# Replacements in a nanobody designed against a carrier domain-containing protein

The target is a carrier domain-containing protein from the Bacteroidota/Chlorobiota group.

Target sequence, possibly a single domain: MEKINHILADTLKIPFERTKENLGMDDVDHWDSLSHMNLIVAIEDAFGIELSGDDIAEMTTFNAIRTTISKYI

Starting nanobody, numbered sequentially: EVQLQASGGGLVQAGGSLRLSCAASGRIGRKSVMAWFRQAPGKEREFVTAILWSANITSYTDSVKGRFTISRDNAKNTVYLEMNSLKPEDTAVYYCATVDAKYATGLETGNVELYWGQGTQVTVSS

Predicted complex (target, then binder):
């Protein structure tokens, strides 16, 4: 889970401590559709996984992201 | 190397519709973002829309939201741009490009190096 939080901080350009909150796309200025594309690929690369379209559609908050990734590890 | 070919442009009346195609010469990777840009006469090339190849994540510049739809056909290695409710200000040469998704945020800002093929002319008459 800490690995996911580092990816969130780096990709969305937020302080690491903010990654411990359950922020959504509306809460983060740099989290838009383009950075979401970047985030998805960064997660897939880091964990060696391939996310489904249904997985990606659910990944709109930090908790949803962590829950979705936990299914694969 | 993947080469991209844009096609489907033409002359259309305001309020009309067109569908552009961007065909790739080879396999498009799941990490690829396919994007459309346009350049009006005397203007800089500008970002229009993008799609992540592996998923249905799309982005649109504000001026085309609700009117343009980007889509993909994985079997044909082709991206489409459905343009509806066309306006004279949509008149431009339209280009497609691809970039690795890790550089996707640079598409809108121009902070990414892109390789351009021939564009397709779209002309919207009033």

All structures and binding outcomes here are computed predictions, untested by experiment.

## Mutant 1: Arg30→Tyr and Ile57→Asn

Swap in Arg30→Tyr (CDR1) and Ile57→Asn (CDR2), and the nanobody ends up a far weaker predicted binder. In the parent sequence, Arg30 forms salt bridges with target Glu44 and Glu50, while Ile57 packs against target His36, Met37 and Ile56. The mutant cannot be placed reliably. Losing the charge or the hydrophobic packing could be responsible.

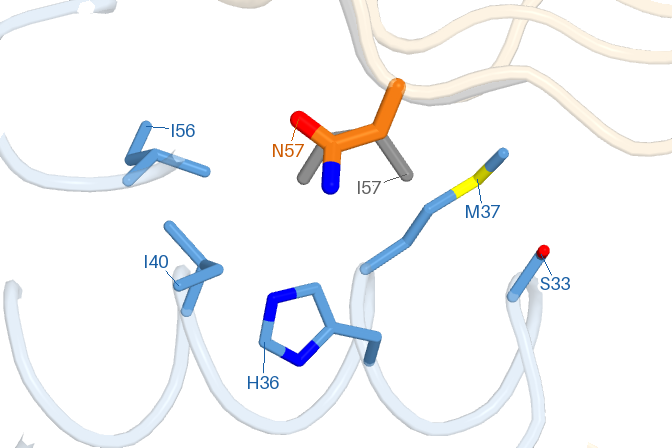
Ile57→Asn overlaid on the parent's pose near target Met37 and Ile56, with the old side chain gray, the new one orange and target residues blue. These views use one predicted model apiece and draw its polar contacts as dashes; some don't hold up in repeat predictions, and the text doesn't count them.

## Mutant 2: Ile51→Val and Leu107→Asn

Of the parent sequence and the mutant with Ile51→Val (CDR2) and Leu107→Asn (CDR3), the better predicted binder is the parent. Ile51 only grazes target Met37, and Leu107 only grazes target Leu34. Such marginal contacts do not explain why the mutant lacks a dependable pose.

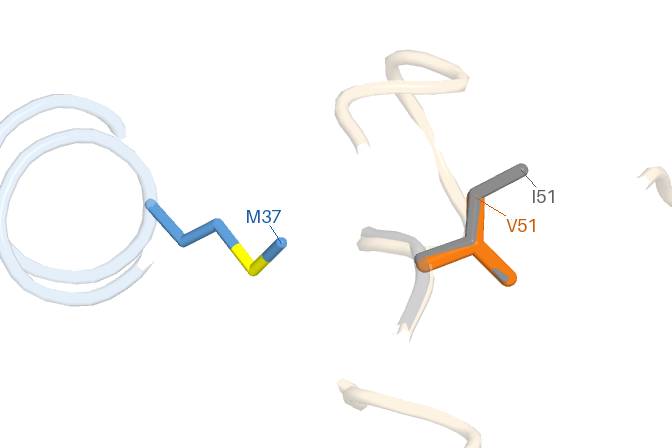
Ile51→Val overlaid on the parent's pose, with target Met37.

## Mutant 3: Leu52→Phe and Lys102→Arg

Combining Leu52→Phe in CDR2 with Lys102→Arg in CDR3 favors predicted binding. Leu52 packs on target Met37, whereas the broader phenylalanine ring also covers Ile40 and Val41 on the same helix. Lys102 hardly reaches target Asn38, but arginine lies against Val41 and Ala42 and forms a salt bridge with Asp45.

Elsewhere, binder Arg30 gains a hydrogen bond to the backbone of target Leu51, and binder Ala55 and Ile57 pick up packing on target Ile56 and Ser33, respectively. Either replacement could drive the gain, and both enter the parent sequence.

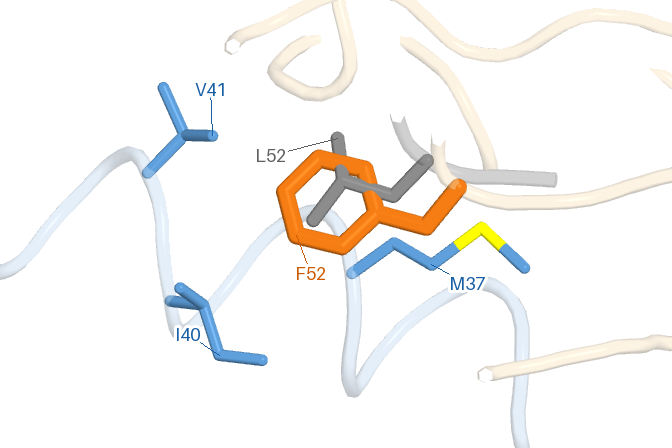
Leu52→Phe with target Met37, Ile40 and Val41.

## Mutant 4: Thr105→Glu

With Thr105→Glu in CDR3, the nanobody becomes a much stronger predicted binder. Threonine packs on target Leu34 and Ser35. Glutamate keeps that packing, extends it to target His30, and hydrogen-bonds to His30 and Asn38. Binder Arg102 also gains a hydrogen bond to Asn38. The longer side chain apparently brings its carboxylate to donors that threonine cannot reach. Glu105 is carried forward.

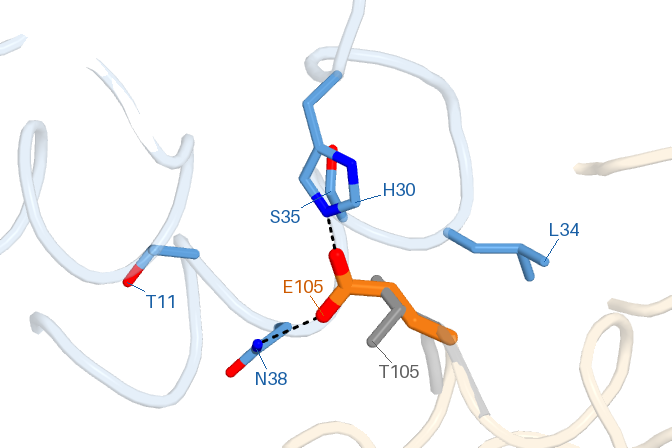
Thr105→Glu with target His30, Leu34, Ser35 and Asn38.

## Mutant 5: Ser32→Tyr and Thr58→Ser

Between the parent sequence and the mutant carrying Ser32→Tyr (CDR1) and Thr58→Ser (CDR2), the prediction favors the parent. Binder position 32 has no lasting target contact with either side chain, and position 58 keeps its backbone hydrogen bond to target Ser33. Binder Ala104 loses its packing on target Met37, hinting at an indirect effect of one or both replacements.

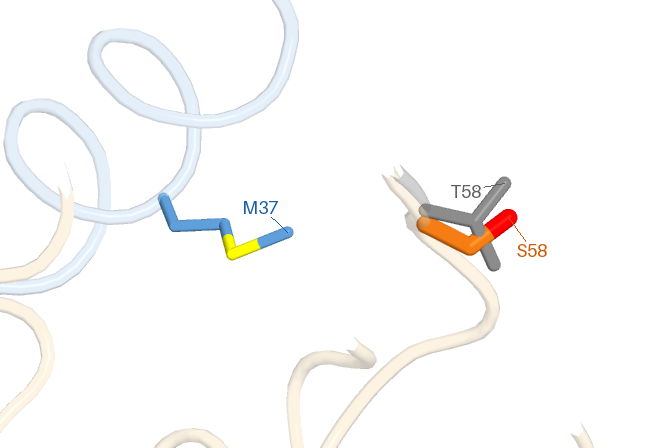
Thr58→Ser with target Met37.

## Mutant 6: Ile57→Ser and Arg102→Leu

The pair Ile57→Ser and Arg102→Leu strongly disfavors predicted binding, and no reliable pose emerges. Serine offers little to replace isoleucine's packing on target Ser33, Met37 and Ile56. Leucine can reproduce neither arginine's hydrogen bond to target Asn38 nor its salt bridge with Asp45. As in mutant 1, a polar residue at binder position 57 accompanies a large loss, but again a second replacement clouds the cause.

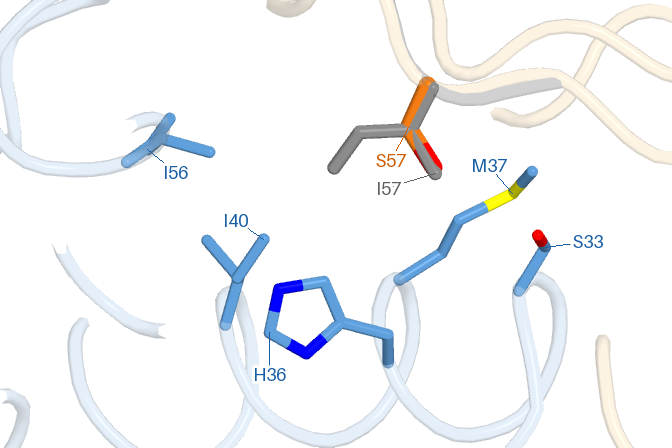
Ile57→Ser overlaid on the parent's pose, with target Ser33, Met37 and Ile56.

## Mutant 7: Ser32→Tyr and Thr109→Ser

Introduce Ser32→Tyr with Thr109→Ser (CDR3), and the binder comes out weaker in the model. Neither position touches the target consistently, before or after. Binder Arg30 loses its salt bridge with target Glu50, but the contacts do not show which replacement disturbs it.

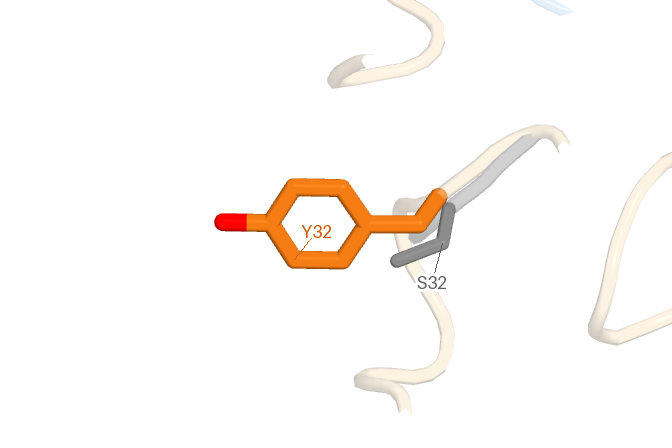
Ser32→Tyr, with no target residue near enough to draw.

## Mutant 8: Ile51→Thr and Asp100→Tyr

Of the parent sequence and the mutant with Ile51→Thr and Asp100→Tyr (CDR3), the parent is predicted to bind far better. Ile51 merely brushes target Met37, as Asp100 does target Val41. The mutant has no trustworthy pose, so its contacts cannot distinguish the effect of a smaller, polar residue at 51 from that of a bulky ring at 100.

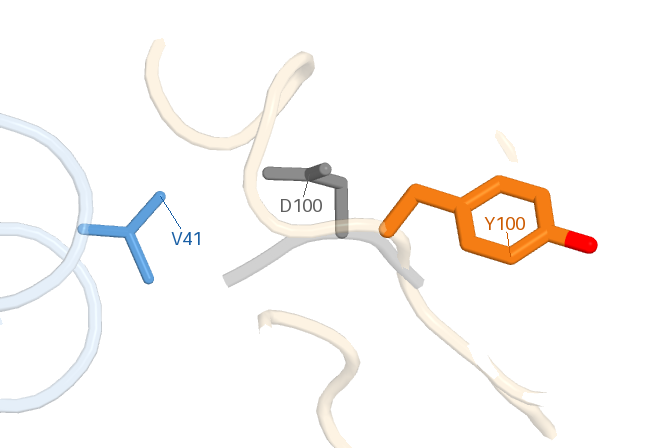
Asp100→Tyr overlaid on the parent's pose, with target Val41.

## Mutant 9: Asp100→Tyr

On its own, Asp100→Tyr sharply disfavors computed binding. The ring packs on target Val41, which aspartate scarcely touches. However, binder Ala101 and Arg102 both lose Val41, and Arg102 loses its hydrogen bond to target Asn38. In this parent sequence, tyrosine seems to gain its contact at its neighbors' expense, which could also account for mutant 8.

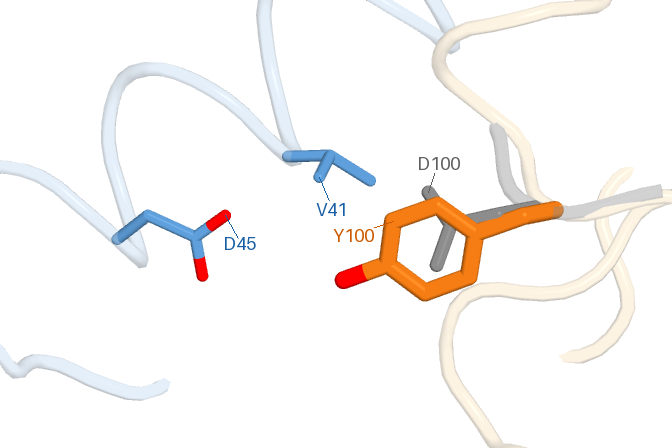
Asp100→Tyr with target Val41 and Asp45.

## Mutant 10: Ile51→Thr

Swap in Ile51→Thr alone, and the nanobody is predicted to bind about as well as the parent sequence. Threonine, like isoleucine, only skims target Met37. This tolerance points to Tyr100 as the main problem in mutant 8. The parent keeps Ile51.

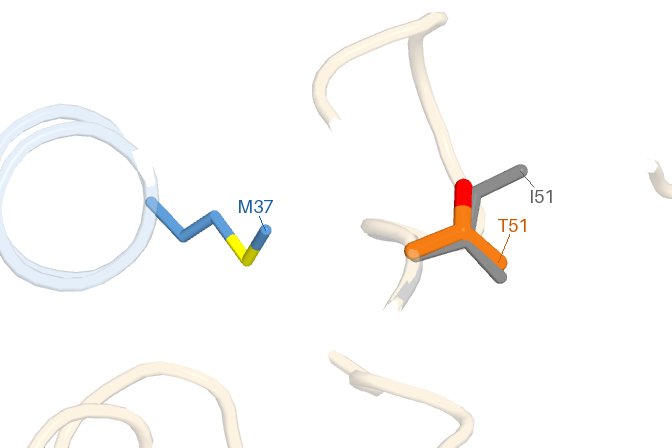
Ile51→Thr with target Met37.

## Mutant 11: Val33→Leu and Glu108→Val

Between the parent sequence and the mutant with Val33→Leu (CDR1) and Glu108→Val (CDR3), the better predicted binder is the parent, by a wide margin. Leu33 still packs on target Met37. Val108 removes a negative charge near target Asp32 but gives up most of glutamate's packing on Leu34.

Binder Arg30 also loses its salt bridge to target Glu50, Ala101 its packing on Val41, and Arg102 its hydrogen bond to Asn38. Any relief from repulsion appears to be outweighed, though neither replacement can be singled out.

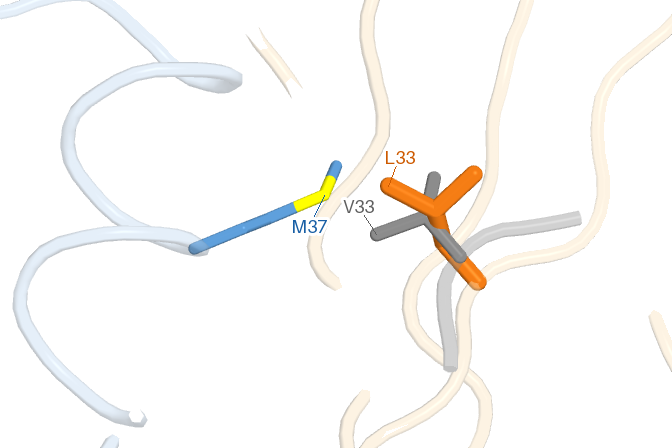
Val33→Leu with target Met37.

## Mutant 12: Lys31→Tyr and Thr58→Gly

Placing Lys31→Tyr in CDR1 and Thr58→Gly in CDR2 heavily disfavors predicted binding and leaves the pose uncertain. Lys31 packs on target Val41 and forms a salt bridge with Asp45, which neutral tyrosine cannot supply. Glycine may also loosen the backbone through which Thr58 hydrogen-bonds to target Ser33.

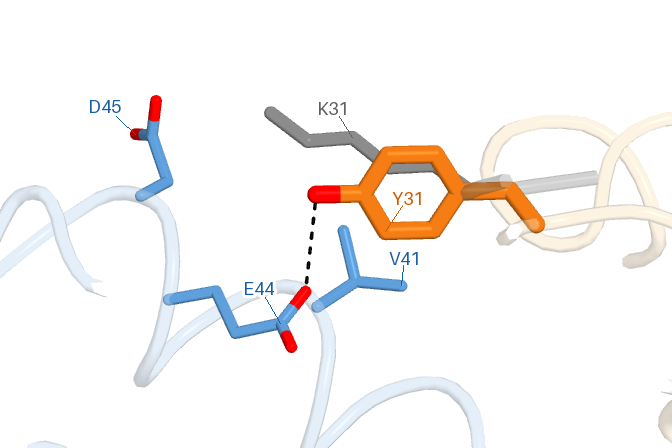
Lys31→Tyr with target Val41, Glu44 and Asp45.

## Mutant 13: Lys31→Tyr

Make Lys31→Tyr the only replacement, and the result is a far weaker predicted binder. Tyrosine still packs on target Val41 but trades the Asp45 salt bridge for a hydrogen bond to Glu44. Binder Ile57 gains packing on target His36, and Ala101 a backbone hydrogen bond to Asn38. However, Ala101 loses target Met37 and Val41, and binder Ser59 loses Leu34. Lysine's charge and slender shape probably suit this acidic site better, and their loss could be enough to explain mutant 12.

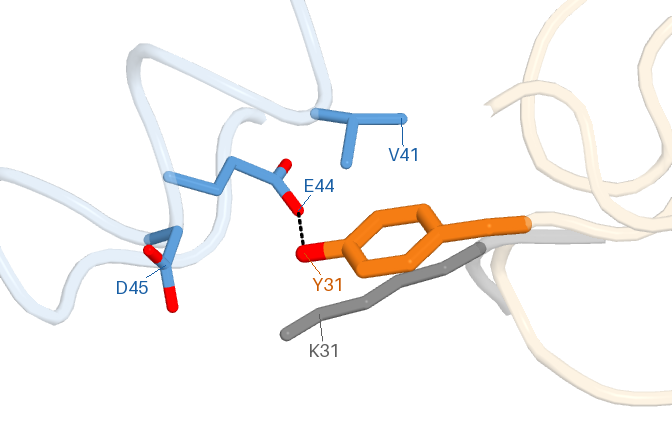
Lys31→Tyr with target Val41, Glu44 and Asp45.

## Mutant 14: Phe52→Leu

Of the parent sequence and the Phe52→Leu reversion, the parent is by far the better modelled binder. Leucine retains target Met37 and Val41 but misses Ile40. Binder Ile57 loses target Ser33, and Arg102 loses both its Asn38 hydrogen bond and its Val41 packing. This isolates the value of Phe52, whose ring likely fills the hydrophobic patch and steadies the surrounding contacts.

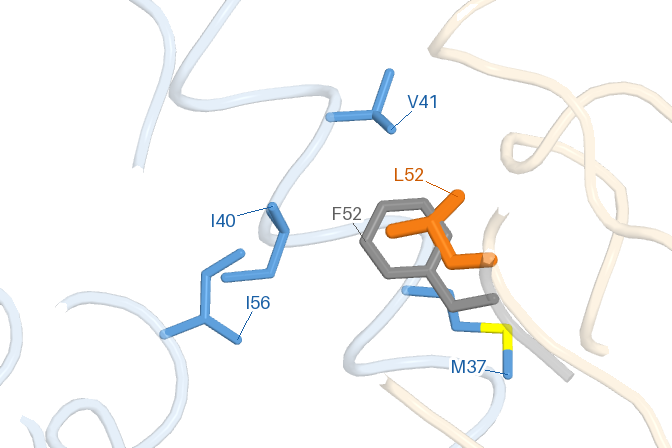
Phe52→Leu with target Met37, Ile40, Val41 and Ile56.

## Mutant 15: Arg30→His

Arg30→His in CDR1 has a roughly neutral influence on predicted binding. Arginine's salt bridges to target Glu44 and Glu50 go, along with its hydrogen bond to the Leu51 backbone. Histidine instead packs on both glutamates and hydrogen-bonds to Glu44. Binder Ile57 gains target His36, while Glu105 loses its hydrogen bond to the target's own His30. The salt bridges at this position thus seem replaceable, though the parent sequence keeps Arg30.

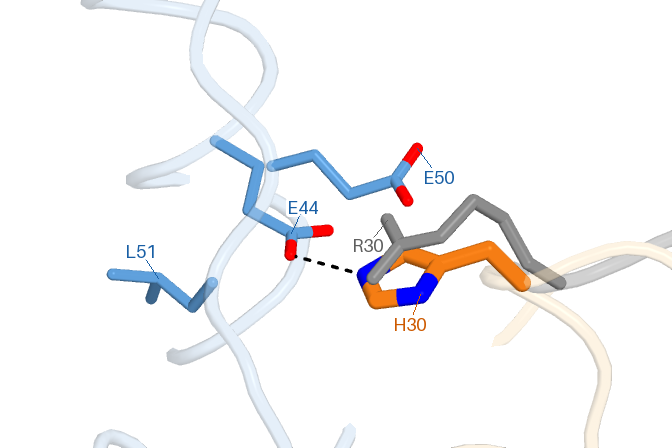
Arg30→His with target Glu44, Glu50 and Leu51.

## Mutant 16: Ser32→Tyr and Asp100→Tyr

Swap in Ser32→Tyr and Asp100→Tyr together, and the nanobody ends up a stronger predicted binder. Tyr100 packs on target Val41, which aspartate only brushes, and hydrogen-bonds to Asp45. Binder Arg102 gives up its Asp45 salt bridge but adds a backbone hydrogen bond to target Asn38. Unlike in mutant 9, Ala101 and Arg102 stay on Val41.

Tyr32 still has no steady target contact, yet it is the only difference from that mutant. It may help the loops accommodate Tyr100, although the contacts do not reveal how. Both replacements are kept.

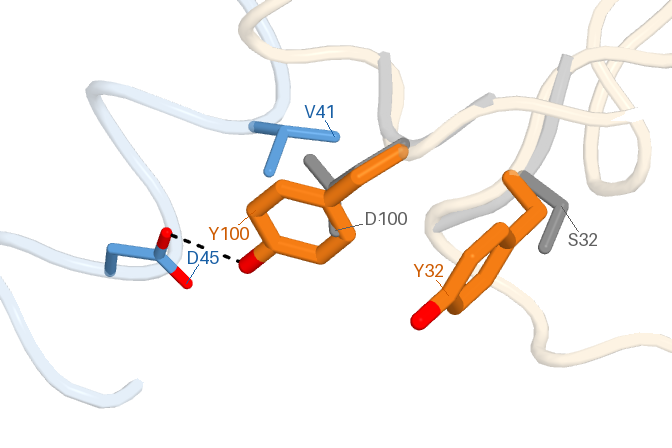
Asp100→Tyr and Ser32→Tyr with target Val41 and Asp45.

## The final design

Mutant 16 is the best overall, with a confidently modelled interface and far better predicted binding than the starting nanobody. It carries Ser32→Tyr, Leu52→Phe, Asp100→Tyr, Lys102→Arg and Thr105→Glu.

Final sequence: EVQLQASGGGLVQAGGSLRLSCAASGRIGRKYVMAWFRQAPGKEREFVTAIFWSANITSYTDSVKGRFTISRDNAKNTVYLEMNSLKPEDTAVYYCATVYARYAEGLETGNVELYWGQGTQVTVSS

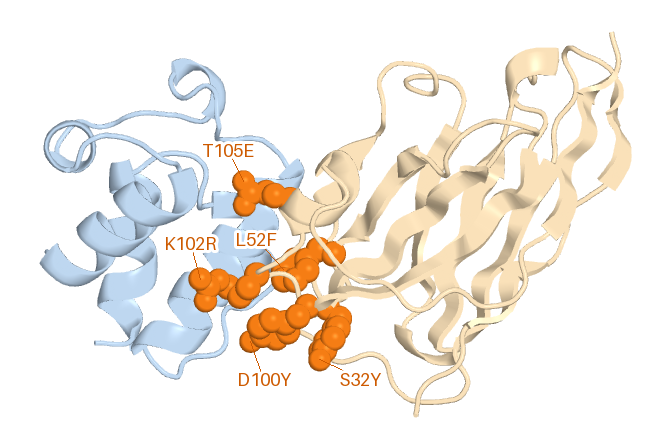
The final complex, with the target pale blue, the binder pale orange and side chains that differ from the start as orange spheres.

## What this target wants from a binder

The predictions favor close packing along the target's helical face of Leu34, Met37, Ile40 and Val41. At binder position 52, aromatic phenylalanine does much better than leucine. Binder Val33, Ile57, Ala101 and Ala104 complete the nonpolar cover, while Ser59 and Glu108 rest on target Leu34 and the Thr58 backbone bonds to target Ser33.

Around this patch, the predictions favor long polar side chains: binder Glu105 and Arg102 to hydrogen-bond with target Asn38, and positively charged Lys31 to pair with target Asp45. Binder position 30 faces target Glu44 and Glu50 and accepts arginine or histidine.

They disfavor tyrosine at binder position 31 and, less certainly because each was tested in a pair, polar residues at 57, leucine at 102 and valine at 108. Tyr32 and Tyr100 are favored only together, as every mutant with just one of them is predicted to bind worse than its parent.